Engineer: The target is a bacterial ChrR-like cupin domain-containing protein.

Target sequence: MDIEGFGTPIDPDRIEWVETPGGNSTKVLRVSEETGSYTALFKAEKGTVNPPHIHLGPADFYVLSGRMDYRGGSSKAGDWIYEPNGAVHEATSHPEETVYLANVHGAIAFYGEDPGDGSERPIVGISDWRGMKAIQDLQKTTG

Starting minibinder: SFKKGAEKIRDLIKEMIDLLENDRGDPDFRKKYKEKLDKAAKIHKKLRKEITEDNIDTYDELWGKIYHLQIIFLKLQ

Predicted starting complex, target first:
Amino acid sequence: MDIEGFGTPIDPDRIEWVETPGGNSTKVLRVSEETGSYTALFKAEKGTVNPPHIHLGPADFYVLSGRMDYRGGSSKAGDWIYEPNGAVHEATSHPEETVYLANVHGAIAFYGEDPGDGSERPIVGISDWRGMKAIQDLQKTTG
Amino acid sequence: SFKKGAEKIRDLIKEMIDLLENDRGDPDFRKKYKEKLDKAAKIHKKLRKEITEDNIDTYDELWGKIYHLQIIFLKLQ
């Protein structure tokens, strides 16, 4: 890429999907260590259910195809969704294959089971720029 | 059943942790780890059809643990 003019286009069709749990796949387009942000395409196959989580920085999503159902609503192809810093998501489901573009500006923390003793739900996993960099470094490209 | 599938996933998770702690010098480490990771993910995906209000928290916990173990595997490259 030549930085002096403007960026070189990325063709996502040259990037292979990396499978992730529950029927999800990821293509990483950009990772910024300096800001802790990333841009990725996510694909959820029909029947995917994704866990609740909290955004530890703002994010936005553009649905390219398919549908995301959640408590109190749904998002579909052509919709844009903004998640402010601290937004908590309920579990989501996909009645059809869904592809969406995400710009994420902080870590995403996934919840574990409720301990049942009045203590807070544990955070069992973190998705952040380091994890996305690991995916990016290993995703295969053609051409 | 969901319970049987979840127990198998937890066993695979324990096996992957054991590989990380005790067998990183094994020439077959990456292959063994990857096979267990893939099997856990496959079982977990099948459990989608058996999700209920009573077990979704377990489904979600296992989702997060499998993701974490995948990222660890990728970082060991």

Analyst: All structures here are computed models, and every binding outcome is a prediction drawn from them.

Engineer: What does Y67W, in the binder's third helix, do in the first round?

Analyst: The modelled interface deteriorates sharply. Binder Tyr67 lies against target Pro21 and hydrogen-bonds to Ser127. Tryptophan trades that bond for one to the Ile126 backbone and also reaches Thr20 and Met132, while binder Lys45 leaves target Gly22. The larger ring may disturb the fit. The starting design remains the running best.

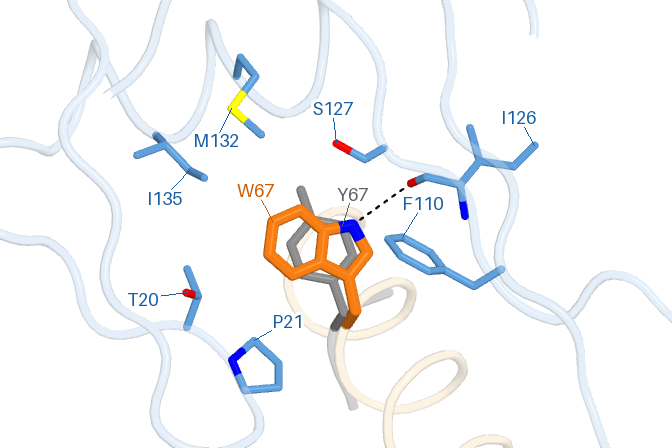
Y67W near target Pro21, Ile126 and Ser127, with the old side chain gray, the new one orange and target residues blue. Here and below, any dashes link polar atoms that lie close in one sampled model; the text goes by what most predictions agree on, which may be fewer bonds.

Engineer: What about D60E and I66K in that helix, with Q77H at the C-terminus?

Analyst: The variant ranks far worse and cannot be placed reliably on the target. Originally, binder Asp60 touches target Pro51 and Pro52, Ile66 touches Pro21, and Gln77 touches Leu138. A charged lysine may suit Pro21 poorly, but the changes cannot be judged separately.

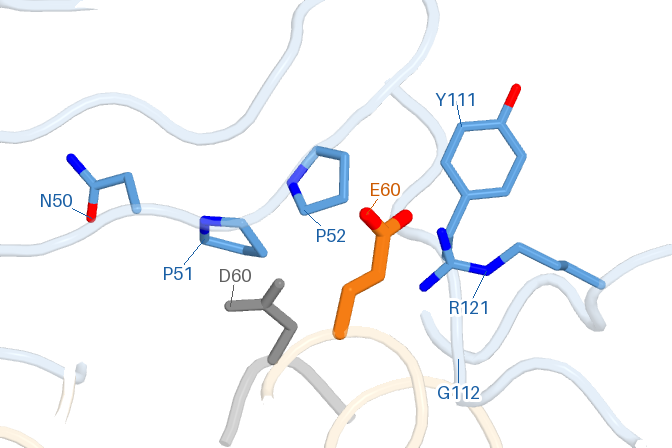
D60E, overlaid on the earlier pose, near target Pro51 and Pro52.

Engineer: And A41M, in the second helix?

Analyst: It is predicted to bind better and becomes the running best. Binder Ala41 has no consistent contact, whereas methionine reaches target Glu19, Thr20 and Pro21. Binder Lys45 also gains a salt bridge to Glu19. A few third-helix contacts disappear, but the long, flexible side chain probably compensates by covering an unused surface.

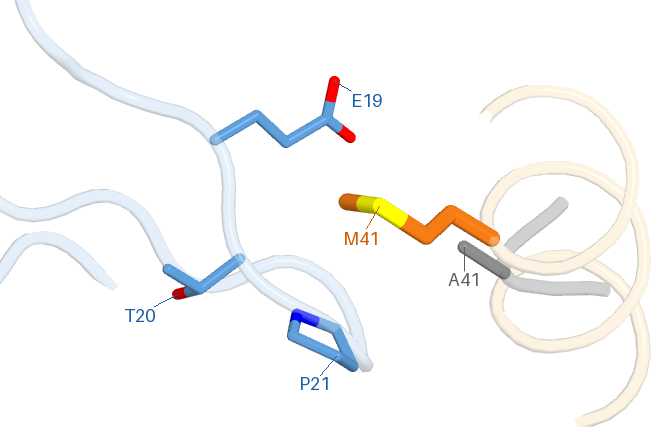
A41M beside target Glu19, Thr20 and Pro21.

Engineer: With Met41 in place, how do K45R in the second helix and I56L and K65M in the third fare?

Analyst: They come out behind and are dropped. Binder Arg45 keeps the lysine's salt bridges to target Glu19 and Glu45, though it fits less closely against Glu45. Positions 56 and 65 only graze the target, before and after. With new contacts appearing elsewhere, the cause is unclear.

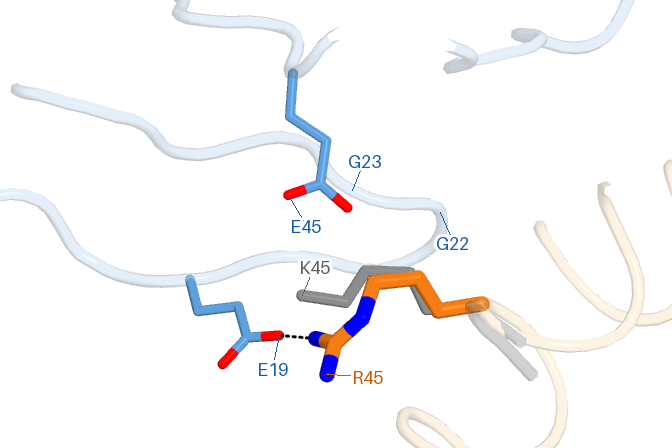
K45R with target Glu19, Gly23 and Glu45.

Engineer: What happens with W63H, in the third helix?

Analyst: It ranks about the same, so tryptophan stays. Binder Trp63 touches target Pro21, Pro51 and Phe110 and hydrogen-bonds to the Pro21 backbone. Histidine keeps only the contacts against the prolines. A smaller ring may suffice there, or gains nearby, such as binder Lys65 meeting target Val124, may offset the losses.

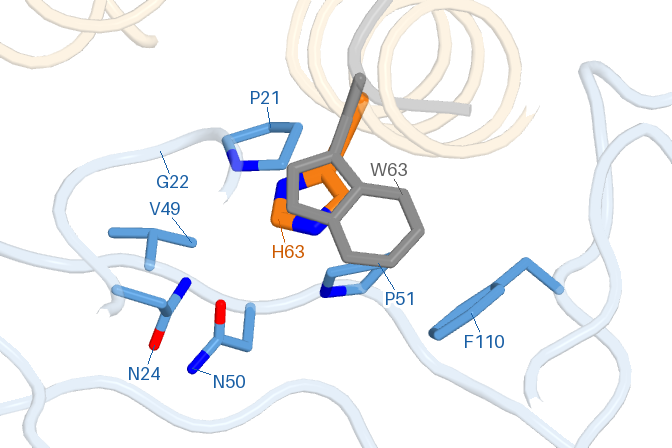
W63H among target Pro21, Pro51 and Phe110.

Engineer: And I66F, one helical turn along?

Analyst: That is predicted to bind much worse. Binder residue 66 rests against target Pro21 either way, but the salt bridge from binder Lys45 to target Glu19 disappears. Aromatic rings often stack well on proline, yet this one may be too bulky for the space. Ile66 stays.

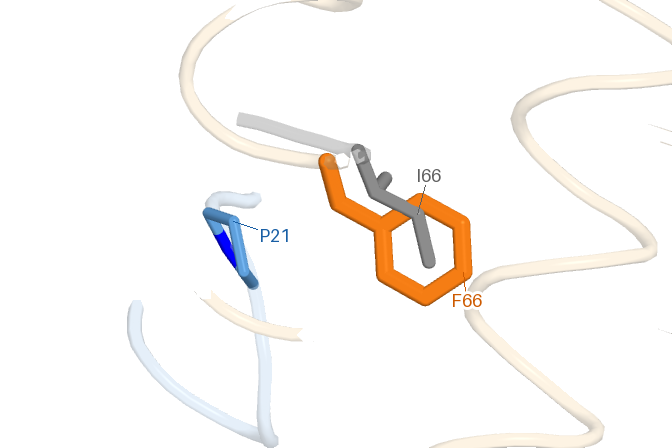
I66F next to target Pro21.

Engineer: How does R48A, in the second helix, do?

Analyst: It ranks worse and is set aside. Binder Arg48 forms a salt bridge with target Glu45, hydrogen-bonds to Thr48 and the Gly22 backbone, and lies along Gly47. Alanine merely brushes Gly47. The site appears to reward arginine's reach, positive charge and hydrogen-bond donors.

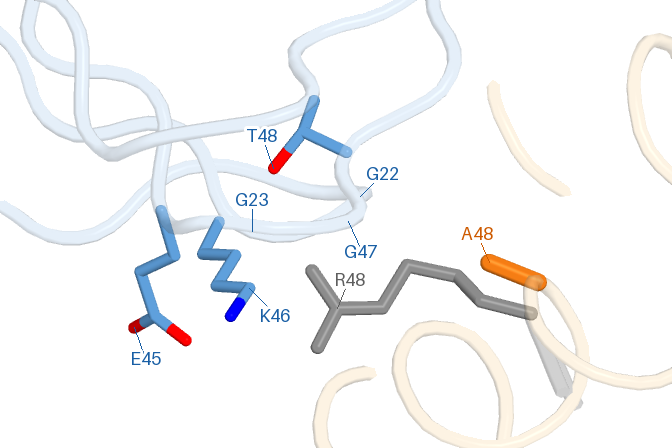
R48A near target Gly22, Glu45, Gly47 and Thr48.

Engineer: What about L74R, late in the third helix?

Analyst: The modelled interface deteriorates badly, so leucine stays. Binder Leu74 nestles against Ala134, Ile135 and Leu138 on a target helix. Arginine keeps those contacts and adds a hydrogen bond to the Glu19 backbone, but binder Met41 loses target Pro21 and binder Ile71 loses target Ile135. A long, charged side chain probably unsettles this nonpolar patch.

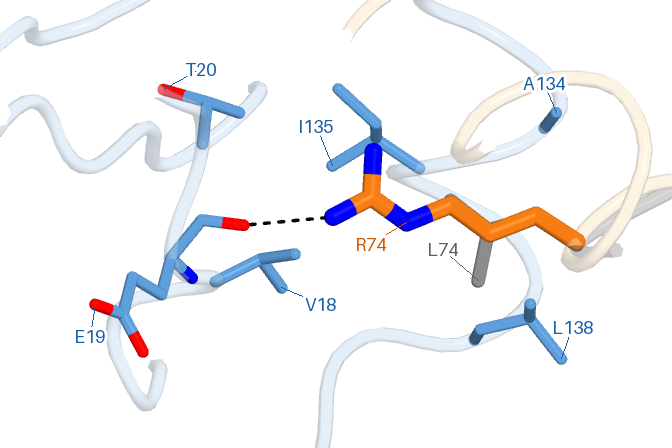
L74R with target Glu19, Ala134, Ile135 and Leu138.

Engineer: Suppose the third helix takes E61K, I66L and L74V together?

Analyst: The combination falls far behind the running best. Binder Val74 no longer reaches target Ile135, Leu66 touches Pro21 as isoleucine does, and position 61 remains peripheral. Binder Arg48 also loses its bond to the target's Gly22 backbone. Valine may be too short, though this round cannot single it out.

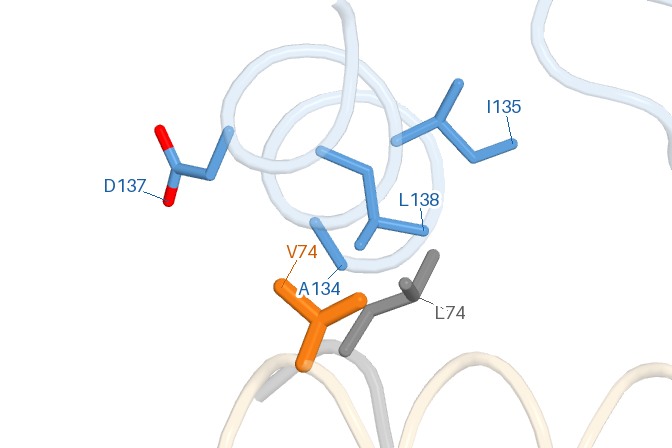
L74V beside target Ala134, Ile135 and Leu138.

Engineer: And D60N, K65Q and H68N, on the same helix?

Analyst: The modelled interface improves, and all three enter the running best. Binder Asn60 keeps the aspartate's contact with target Pro51, and Gln65 skims Val124 as lysine does. Asn68 hydrogen-bonds to the Val124 backbone, where histidine has no stable partner. That bond could help, as could neutral amides at the interface edge, but the credit belongs to the set.

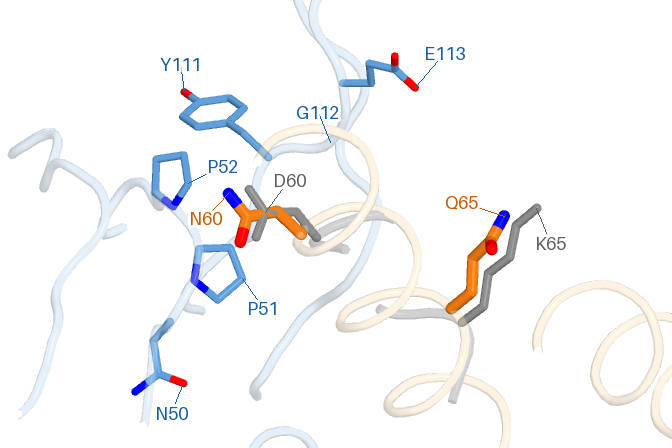
D60N and K65Q, with target Pro51, Pro52 and Glu113.

Engineer: Next, R48D in the second helix, with G64S and K75Q in the third?

Analyst: This ranks much worse, with no dependable binding arrangement to inspect. In the running best, binder Arg48 pairs with target Glu45, Gly64 sits lightly by Val124 and Gly125, and Lys75 touches Arg130. Aspartate would plausibly repel Glu45, although the other changes may contribute.

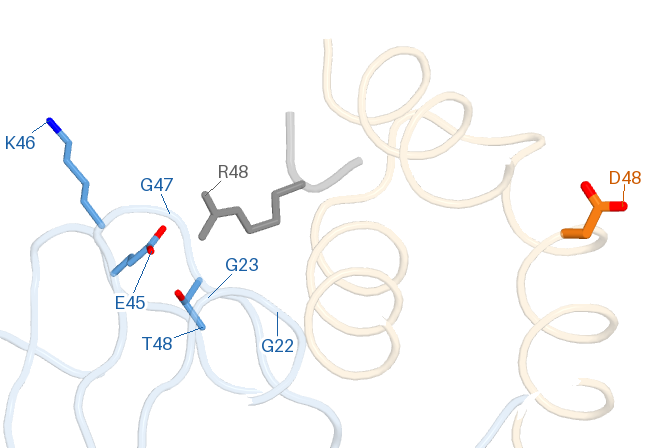
R48D, overlaid on the earlier pose, near target Gly22, Glu45 and Thr48.

Engineer: What does E61S do alone, in the third helix?

Analyst: It comes out ahead and is carried forward. Binder Glu61 holds a negative charge close to target Glu113, while serine settles against Gly112 and Glu113. Binder Asn60, Trp63 and Gln65 gain contacts with target Pro52, Asn50 and Val124, respectively, though Asn68 loses its backbone bond. Removing repulsion and bulk probably lets the helix sit more snugly.

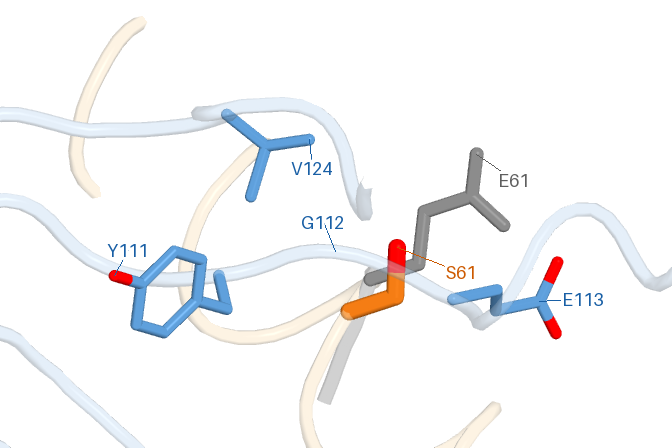
E61S beside target Gly112, Glu113 and Val124.

Engineer: And I56V, near the start of that helix?

Analyst: The predicted binding is essentially unchanged, and isoleucine stays. Binder Ile56 leans on target Val49, which the shorter valine hardly reaches. That hydrophobic contact seems to contribute little.

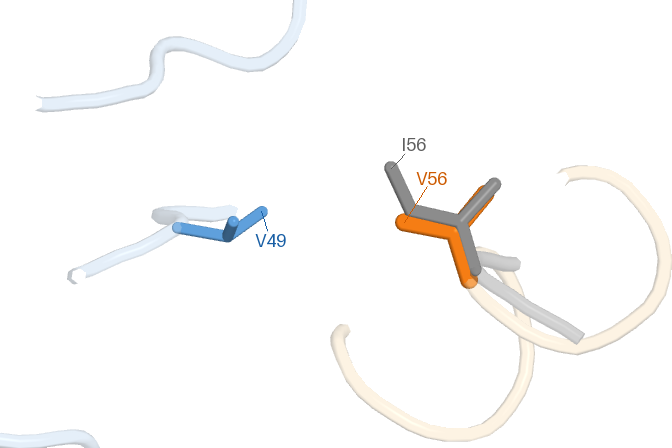
I56V next to target Val49.

Engineer: How about R10K in the first helix, together with S61Y and Q77H?

Analyst: The variant is predicted to bind worse and is discarded. Binder Tyr61 gives up serine's fit against target Gly112 and Glu113 and only brushes Val124. Binder Lys10 and His77 lose faint contacts with target Glu113 and Leu138, and the salt bridge from binder Asp57 to target Arg121 goes too. Tyrosine may be too large here, but its effect is not isolated.

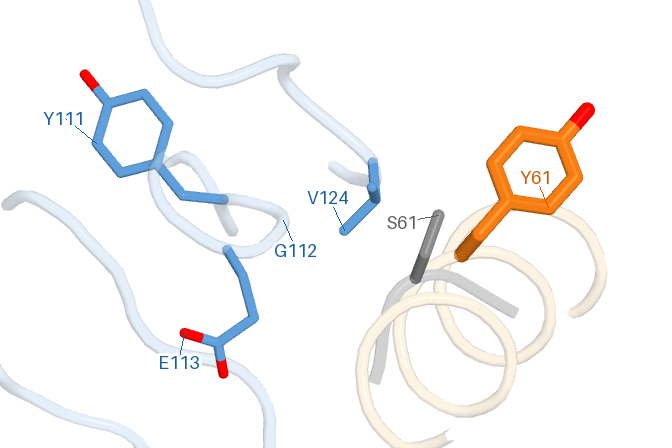
S61Y near target Gly112, Glu113 and Val124.

Engineer: What of M41Y in the second helix, plus G64Q and I71V in the third?

Analyst: They come out far behind, and the model cannot settle on a placement. In the running best, binder Met41 covers target Glu19 through Pro21, Gly64 lies near Val124 and Gly125, and Ile71 meets Gly131 and Ile135. Crowding at 41 or 64, or weaker packing at 71, could be responsible.

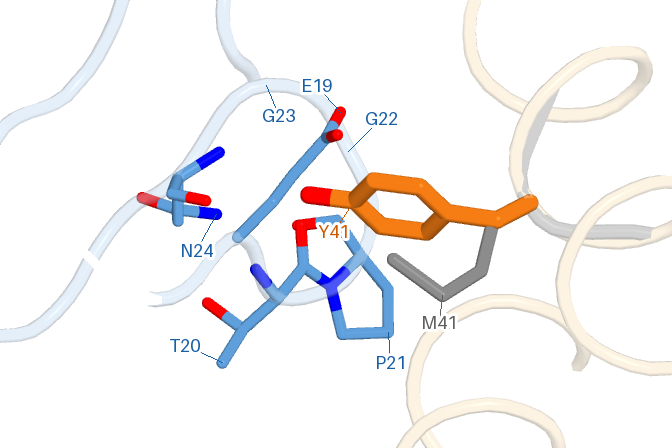
M41Y, overlaid on the earlier pose, by target Glu19, Thr20 and Pro21.

Engineer: And I66W by itself?

Analyst: It ranks far worse, so isoleucine is kept. Binder Trp66 still touches target Pro21, but binder Met41 loses target Thr20, and binder Lys45 loses target Gly22 and Gly23. New backbone bonds from binder Asn68 do not rescue it. As with phenylalanine, a large ring seems to disturb the neighboring second helix.

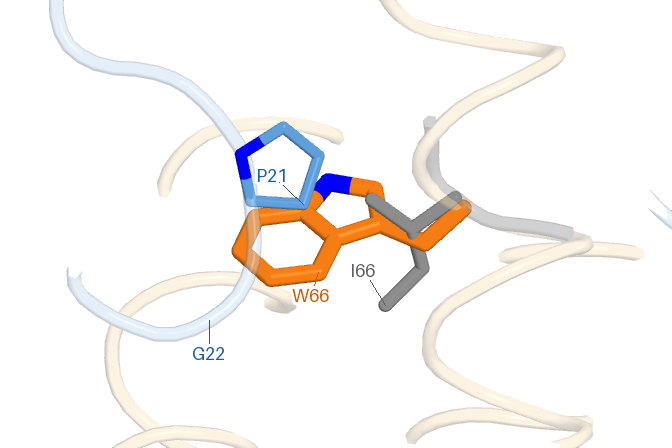
I66W beside target Pro21 and Gly22.

Engineer: What comes of combining R48L, D57N and K75Y, across the second and third helices?

Analyst: The modelled interface deteriorates heavily, and none is kept. Binder Leu48 lies along target Gly47, Thr48 and Val49 but lacks arginine's salt bridge and hydrogen bonds. Binder Asn57 stays against target Glu113 while losing aspartate's links to Arg121 and the Asp114 backbone. Binder Tyr75 touches target Arg130, as lysine does. Given R48A, losing the arginine is a likely contributor.

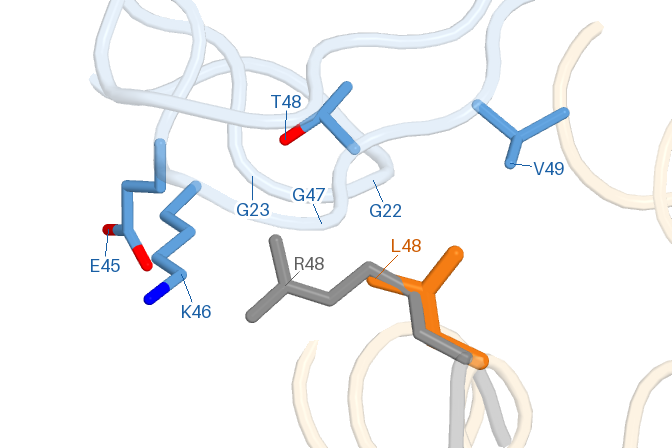
R48L among target Glu45, Gly47, Thr48 and Val49.

Engineer: What does D57Q do on its own?

Analyst: It ranks level with the running best, which keeps aspartate. Binder Gln57 retains the contact with target Glu113 and the bond to the Asp114 backbone. It loses the salt bridge to Arg121 but also removes a negative charge beside Glu113, so the effects may cancel.

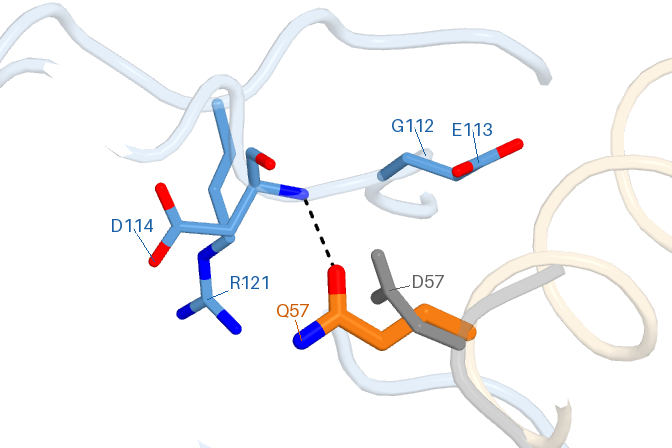
D57Q with target Glu113, Asp114 and Arg121.

Engineer: And K75E, at the far end of the third helix?

Analyst: The prediction hardly moves, so lysine stays. Binder Lys75 rests against target Arg130, and glutamate turns that contact into a salt bridge. A pair at the rim may gain little because water already solvates both charges well.

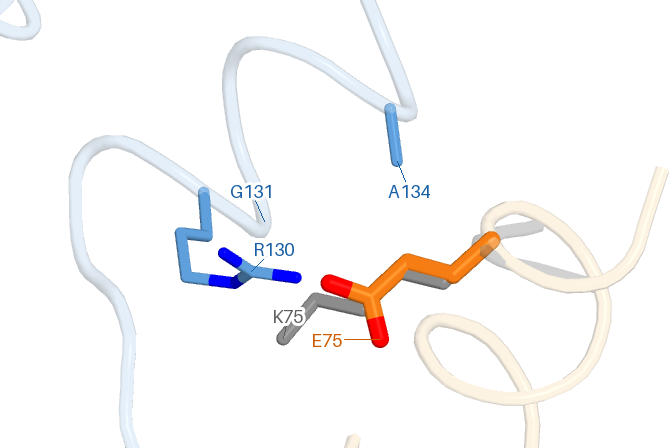
K75E near target Arg130, Gly131 and Ala134.

Engineer: Which design is best overall?

Analyst: The one carrying A41M, D60N, E61S, K65Q and H68N. It is predicted to bind far better than the starting design, and its interface is modelled with confidence.

Final sequence: SFKKGAEKIRDLIKEMIDLLENDRGDPDFRKKYKEKLDKAMKIHKKLRKEITEDNIDTYNSLWGQIYNLQIIFLKLQ

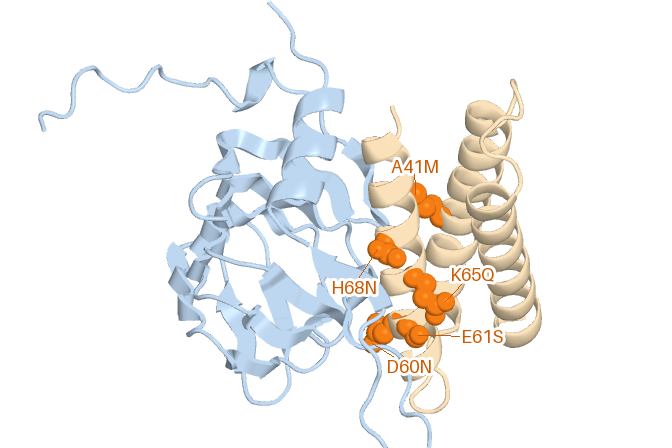
The final complex, with the target pale blue, the binder pale orange and side chains that differ from the start as orange spheres.

Engineer: So what does this target want from a binder?

Analyst: The predictions favor a close, uncrowded fit around target Pro21. That means flexible methionine at binder position 41, isoleucine at 66, tyrosine at 67 and a ring at 63, where tryptophan and histidine both serve. They disfavor large aromatics at 66 and tryptophan at 67.

Around target Glu19 and Glu45, they favor positive side chains: binder Lys45 and, with more direct evidence, Arg48. The nonpolar patch on the target helix around Ile135 suits binder Ile71 and Leu74, and arginine at 74 is best avoided.

Beside target Glu113, they favor small, neutral serine over glutamate at binder position 61. Neutral amides at 60, 65 and 68 are supported as a group, while 56, 57 and 75 tolerate the single changes tried. Extra contacts alone are a poor guide, since variants that add a hydrogen bond while loosening their neighbors' fit can rank much worse.